# Substitutions in a nanobody against RecX

The target was the regulatory protein RecX from unclassified Acidobacteriota.

Target sequence: MNEIYGHALKLLSARDYTVAKLREKLEAKFGRVPDEVLDRLIRKRFLDDRRFAENYVDKRKNRGAVALREELLARGVEADLAGEILAGSGWPSLPDAVKAKMNDWNLRAPLQSRDAGRLFRALLRLGYDEDAIREEIERLEQ

Starting nanobody, numbered sequentially rather than by an antibody scheme: QVQLVESGGGLVQVGGSLRLSCVVSGSGYSNNLMGWYRQAPGKRREMVADISYSGNAEYAGSVKGRFTISRDNAKKTSYLQMNNVKPEDTGVYYCRLWGSTDYWGQGTQVTVSS

A model of the two together, with the target as the first chain:
């Protein structure tokens, strides 16, 4: 087992990485890293971008899908994989998210304009569809 | 969702050649291994070959020197070139993509006749 591979195992014992981020970390210490090092890690399942993305999202569902997508991309998860993981992560339906926010903020229908605007922005930040949010909030203002 | 579609199976004479293909659609192709497995009737599925994203291949001892695995990452495709086939190569050949759960194709039949 060469020096680079051994160091990679130490890094992975402490936390998970994508292939891209582990390569970056190893290159910072050793310079050029042979592809064989990463290939061995992948064969042993010590590196797995899907597992990384699943675990990353599972621990951070309070941030919403829009923010998490950008975080996954920045960490080297490919766009189609990030999209698949976020779509499959069991996010609340829009009605359930609205109910939860109204309960948390002690709001009840009919909503005043200030509260409707606040709720709209919070749901948009969580990644729900803008037109769907607008329709739901219009119902609640009545 | 990930789908794997094998093609190229069929009847081949002992000593002949056959090329299998597996096309991946969906996510998770990059930075992952692809592999070929086979299953004879009444037996467990066994590894034939696998290949890393960068092109490093490993082979079962029974096929080393006769089979070659390759991949075309632009096409999300793996190939298994089967040369000098033997009767024991008969079986259903399955493509595999590594992931948090393994992804498998439906299989393609290879039959080696004398």
């Amino acid at each position: 087992m060469n020096e680079i591979y051994g160091h990679a195992l130490k890094l992975l014992s402490a936390r998970d990485y994508t292939v891209a981020k582990l390569r970056e970390k190893l290159e910072a210490k050793f310079g050029r890293v042979p592809d064989e090092v990463l290939d061995r890690l992948i064969r042993k399942r010590f590196l797995d971008d899907r597992r990384f993305a699943e675990n990353y999202v599972d621990k951070r569902k309070n941030r919403g899908a829009v923010a998490l997508r950008e975080e996954l991309l920045a960490r080297g998860v490919e766009a189609d994989l990030a999209g698949e993981i976020l779509a499959g992560s069991g996010w609340p339906s829009l009605p359930d998210a609205v109910k939860a926010k109204m309960n948390d903020w002690n709001l009840r229908a009919p909503l005043q304009s200030r509260d409707a605007g606040r709720l709209f922005r919070a749901l948009l930040r969580l990644g729900y569809d803008e037109d769907a949010i607008r329709e739901e909030i219009e119902r609640l203002e009545q | 969702q990930v789908q794997l579609v094998e093609s190229g199976g069929g009847l081949v004479q002992v000593g002949g050649s056959l090329r299998l293909s597996c096309v991946v659609s969906g996510s998770g192709y990059s930075n992952n291994l692809m592999g070929w497995y086979r299953q004879a009737p009444g037996k467990r599925r066994e590894m034939v070959a696998d290949i890393s994203y960068s092109g490093n291949a490993e082979y079962a001892g029974s096929v080393k020197g006769r089979f070659t695995i390759s991949r075309d990452n632009a096409k999300k495709t793996s190939y298994l070139q089967m040369n000098n086939v033997k009767p024991e190569d008969t079986g259903v050949y399955y493509c595999r993509l590594w992931g948090s759960t393994d992804y498998w194709g439906q299989g393609t039949q290879v039959t080696v006749s004398s």

All structures and binding effects described here were computed, and however reasonable they seem, none was measured.

## N31->T

The first mutant carried N31->T in CDR1 and was far less likely to bind, by the model, than the starting design, which remained the template. The binder's N31 had packed against target V19 and hydrogen-bonded to target D49. Threonine is shorter and may not have reached D49, although the mutant gave no reliable structure in which to check.

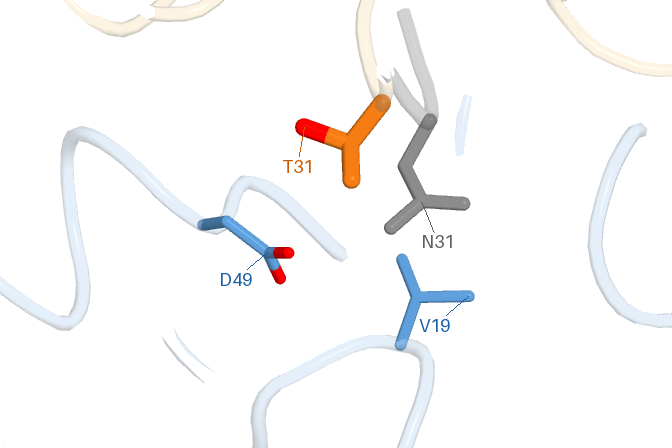
N31->T beside target V19 and D49, with the old side chain gray, the new one orange and target residues blue. In every panel, a dashed line is a polar contact in that particular model; only those that persist from model to model count as bonds in the text.

## G26->D and S27->R

Together, the CDR1 substitutions G26->D and S27->R were expected to hurt, and both were dropped. G26 had only grazed target D80, whereas S27 had hydrogen-bonded to target R50 and E84 and nestled against D80, L81 and E84. The mutant could not be placed with confidence. Aspartate near D80 or a bulky arginine near R50 could each have been responsible.

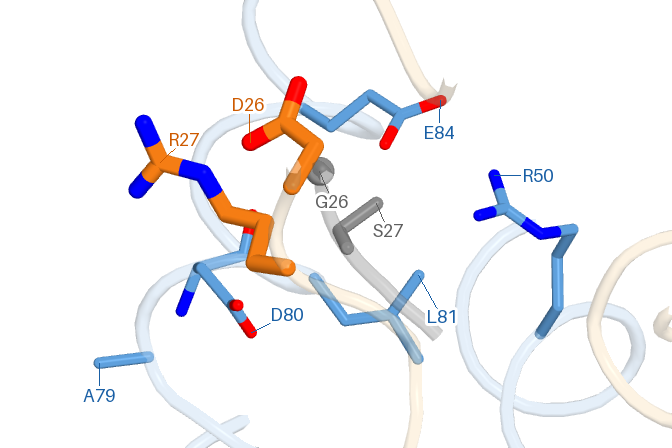
G26->D and S27->R laid onto the template's pose, near target R50, D80, L81 and E84.

## G28->N and W98->L

Pairing G28->N in CDR1 with W98->L in CDR3 made the nanobody less likely to bind, by the model, so the template stayed. G28 had lightly brushed target R50, and W98 target R45. Such faint contacts did not explain the result, and the mutant's position was uncertain.

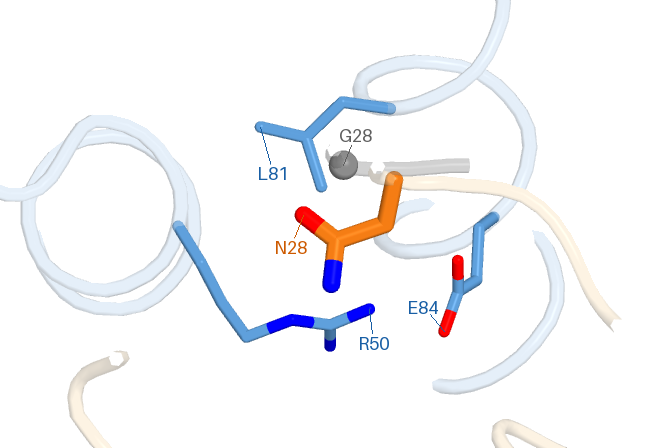
G28->N near target R50, L81 and E84.

## N56->D

In CDR2, N56->D was expected to hurt badly and was rejected. N56 had hydrogen-bonded to target D39 and, through a backbone bond, to target R43. No dependable pose emerged, but the chemistry suggested a cause: aspartate lacks the amide's hydrogen-bond donor and would set a negative charge beside D39.

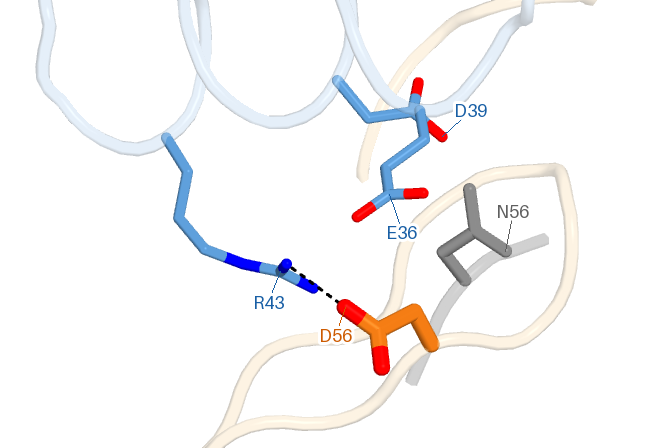
N56->D near target E36, D39 and R43.

## R96->I

With R96->I in CDR3, binding became much less likely, by the model, and arginine was kept. The binder's R96 had sat close to target R45, a pairing of like charges that should ordinarily repel. Removing it left the model without a convincing complex, an outcome that this contact did not explain.

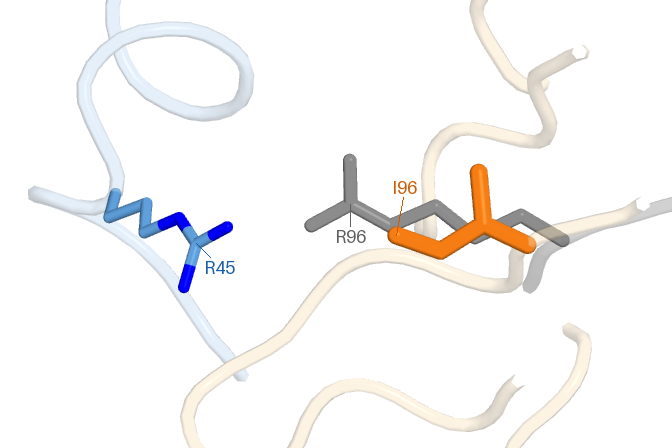
R96->I near target R45.

## A57->Q

The CDR2 substitution A57->Q left the predicted chance of binding about the same and was not adopted. Alanine had scarcely met target R43, and glutamine found no lasting partner. Elsewhere, binder S27 added a backbone hydrogen bond to target E84 and binder S30 packed against target E78, without evident benefit.

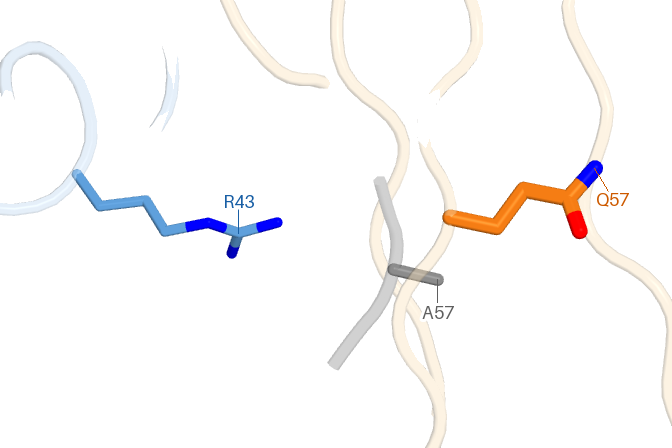
A57->Q near target R43.

## E58->D

Shortening a CDR2 side chain with E58->D was expected to hurt, and the template was unchanged. E58 had lain against target R43 and formed a salt bridge with it. Aspartate kept the charge with one methylene fewer, so reach probably mattered, though the mutant's pose was too uncertain to confirm this.

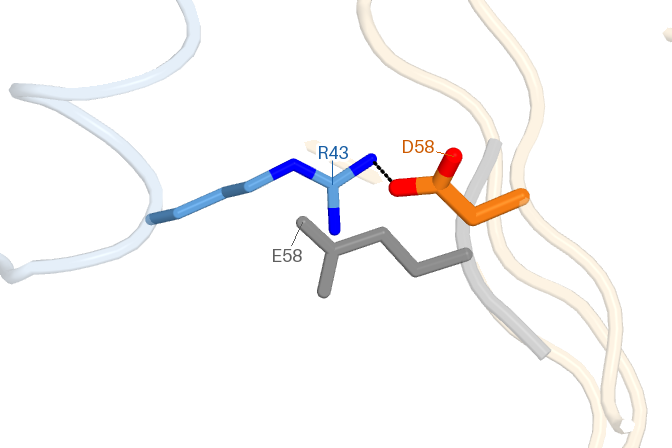
E58->D beside target R43.

## N32->Y and D50->Y

A mutant combining N32->Y in CDR1 with D50->Y in CDR2 was far less likely to bind, by the model, and was discarded. N32 had made only glancing contact with target I42, while binder D50 had formed a second salt bridge to target R43. No trustworthy complex was obtained. Losing that bridge was a plausible cause, but crowding by either new ring could not be excluded.

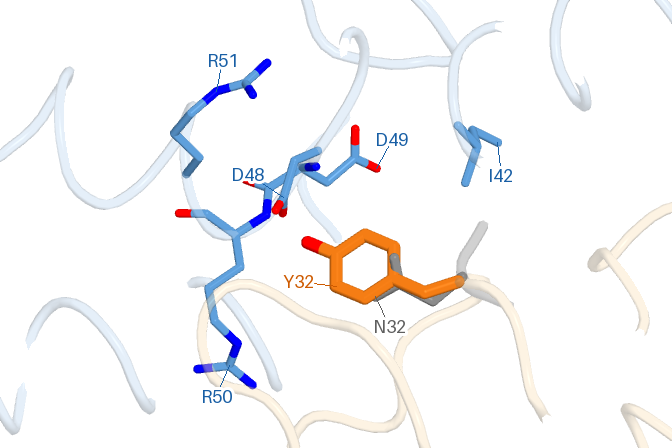
N32->Y laid onto the template's pose, near target I42, D48, D49, R50 and R51.

## W98->Q

On its own, W98->Q in CDR3 was expected to help, and this mutant became the template. Where tryptophan had hardly reached target R45, glutamine packed against it and hydrogen-bonded to the backbone of target I42. A slim, flexible amide apparently suited this site better than a rigid ring, even though binder L33 lost its packing on I42.

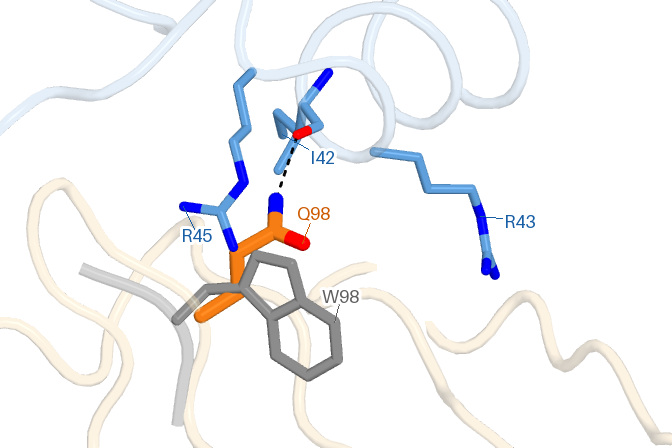
W98->Q beside target I42, R43 and R45.

## N31->T with Q98

Repeated on the new template, N31->T was expected to hurt severely, so asparagine stayed. This time the contacts could be read: threonine packed against target V19 and D49 but lacked asparagine's hydrogen bond to D49. Binder L33 also regained contact with target I42. Packing evidently could not replace that hydrogen bond, which fitted the earlier N31->T result too.

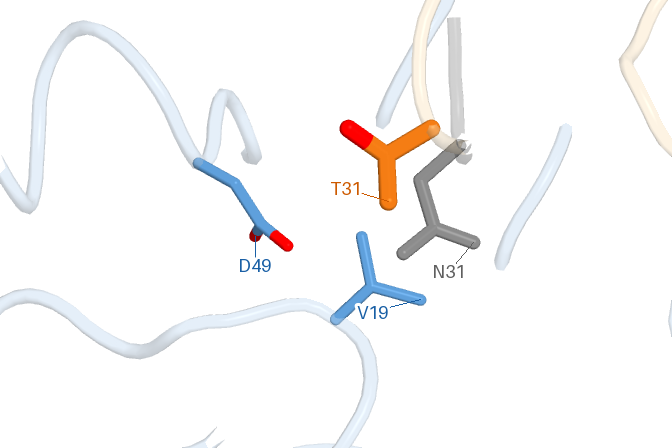
N31->T beside target V19 and D49.

## L33->F and Q98->W

Combining L33->F in CDR1 with the reversion Q98->W made binding far less likely, by the model, and the pair was set aside. L33 had packed only on target R43, whereas phenylalanine covered D39, I42 and R43. W98 rested on target R43 and R45 but lacked glutamine's bond to the I42 backbone. Further away, binder N31 gained a hydrogen bond to target E78, while binder S27 lost its bonds to target R50 and its packing on L81. This mutant alone could not separate the two substitutions.

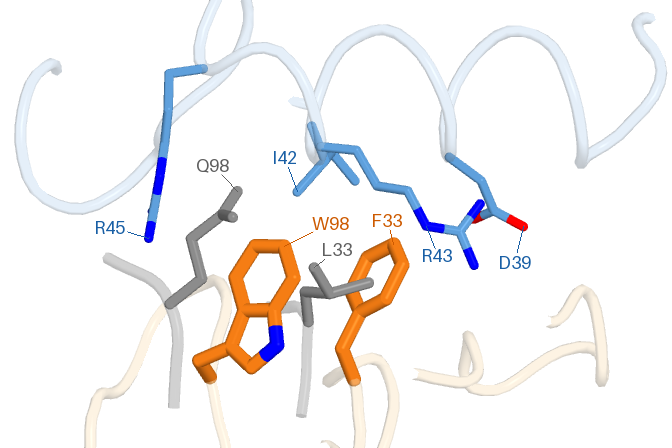
L33->F and Q98->W beside target D39, I42, R43 and R45.

## L33->I

The substitution L33->I was expected neither to help nor to hurt, and the template kept leucine. Isoleucine retained the packing on target R43 and added I42. Rearranging a side chain of the same size seemed to offer too little to matter.

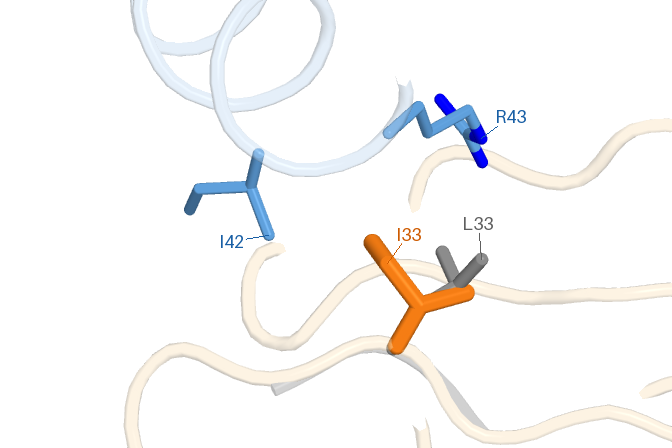
L33->I beside target I42 and R43.

## L33->F

With Q98 left in place, L33->F gave a mutant that was more likely to bind, by the model, and it became the template. The ring extended leucine's contact with target R43 to D39 and I42, presumably covering more of that helix than either aliphatic residue could. Binder S100 gained a hydrogen bond to target D48, while binder N56 lost its backbone bond to R43. The earlier double mutant's setback therefore pointed to W98, either by itself or in combination with F33.

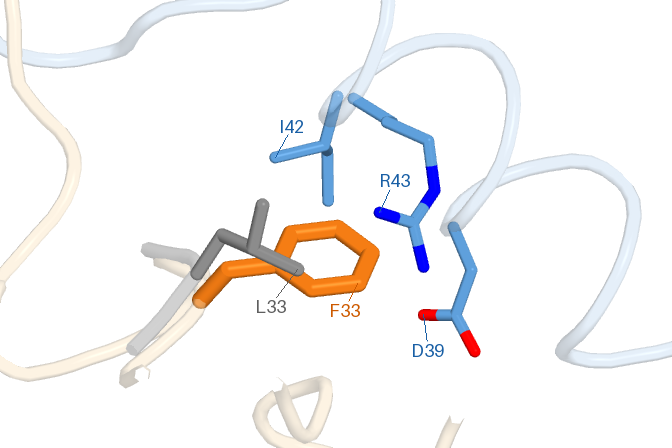
L33->F beside target D39, I42 and R43.

## G99->S and Y103->F

Two CDR3 substitutions, G99->S and Y103->F, were together expected to help, and both entered the template. S99 preserved glycine's backbone hydrogen bond to target R45 and added a bond to target R50. Y103 had hydrogen-bonded to R50, whereas F103, lacking the hydroxyl, packed against it. Binder S100 gave up its recently gained bond to target D48. Serine may have taken over the polar role while the ring supplied packing, but neither substitution was tested alone.

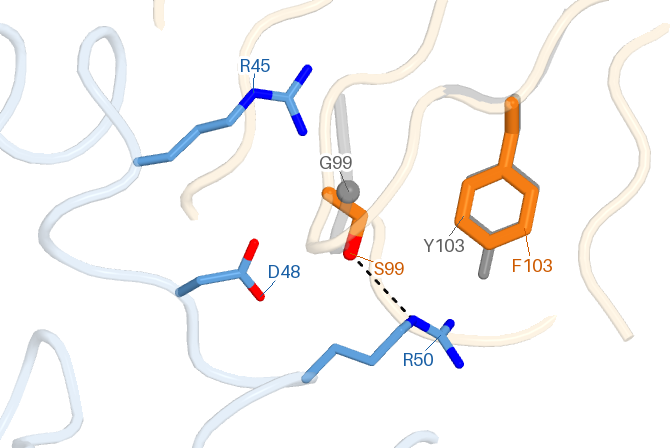
G99->S and Y103->F near target R45, D48 and R50.

## R96->S

In CDR3, R96->S was expected to hurt greatly and was not kept. Serine removed the like charge near target R45 and made no stable contact of its own. Since both a hydrophobic and a small polar replacement had fared poorly, R96 may have supported the binder's own loop structure, though the interface contacts did not show this.

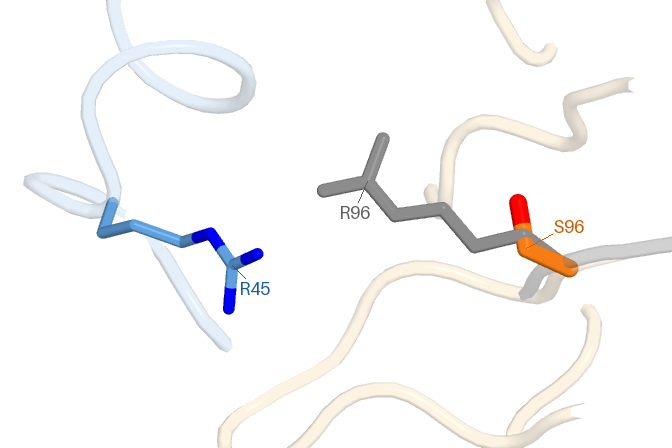
R96->S near target R45.

## The final design

The best design carried L33->F, W98->Q, G99->S and Y103->F. By the model, it was far more likely to bind than the starting nanobody, and its interface was predicted with confidence.

Final sequence: QVQLVESGGGLVQVGGSLRLSCVVSGSGYSNNFMGWYRQAPGKRREMVADISYSGNAEYAGSVKGRFTISRDNAKKTSYLQMNNVKPEDTGVYYCRLQSSTDFWGQGTQVTVSS

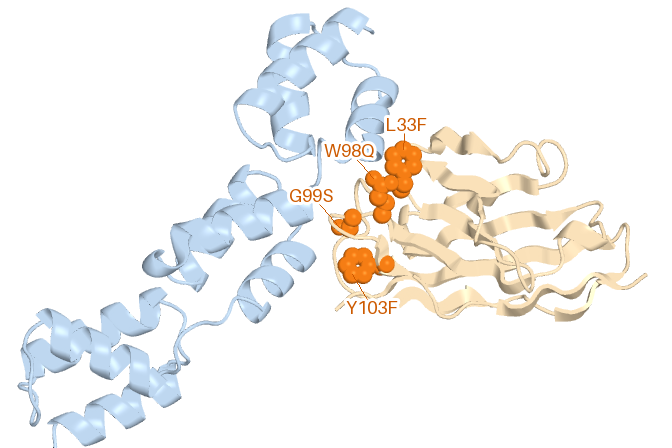
The final complex, with the target pale blue, the binder pale orange and the side chains that differ from the start as orange spheres.

## What the predictions favored

Along the target's D39 to R43 helix, the predictions favored an aromatic ring at binder position 33, neutral hydrogen-bond donors at 52, 54 and 56 facing D39, and the acids D50 and E58 facing R43. At the following target loop, they favored glutamine at 98, bonded to the I42 backbone, with binder D102 bridging to R45. Target R50 was well served by binder S99 and F103 as a pair.

In CDR1, binder N31 appeared to need its amide for target D49, while the small S27 fitted among target R50, D80, L81 and E84. Binder S30 and K76 also held target E78 and D80, respectively, but were never varied.

The predictions argued against shortening N31 or E58, putting an acid at 56, restoring tryptophan at 98, and the combined substitutions tried at 26 and 27, 28 and 98, or 32 and 50. They also favored keeping R96, despite the apparently unfavorable charge beside it.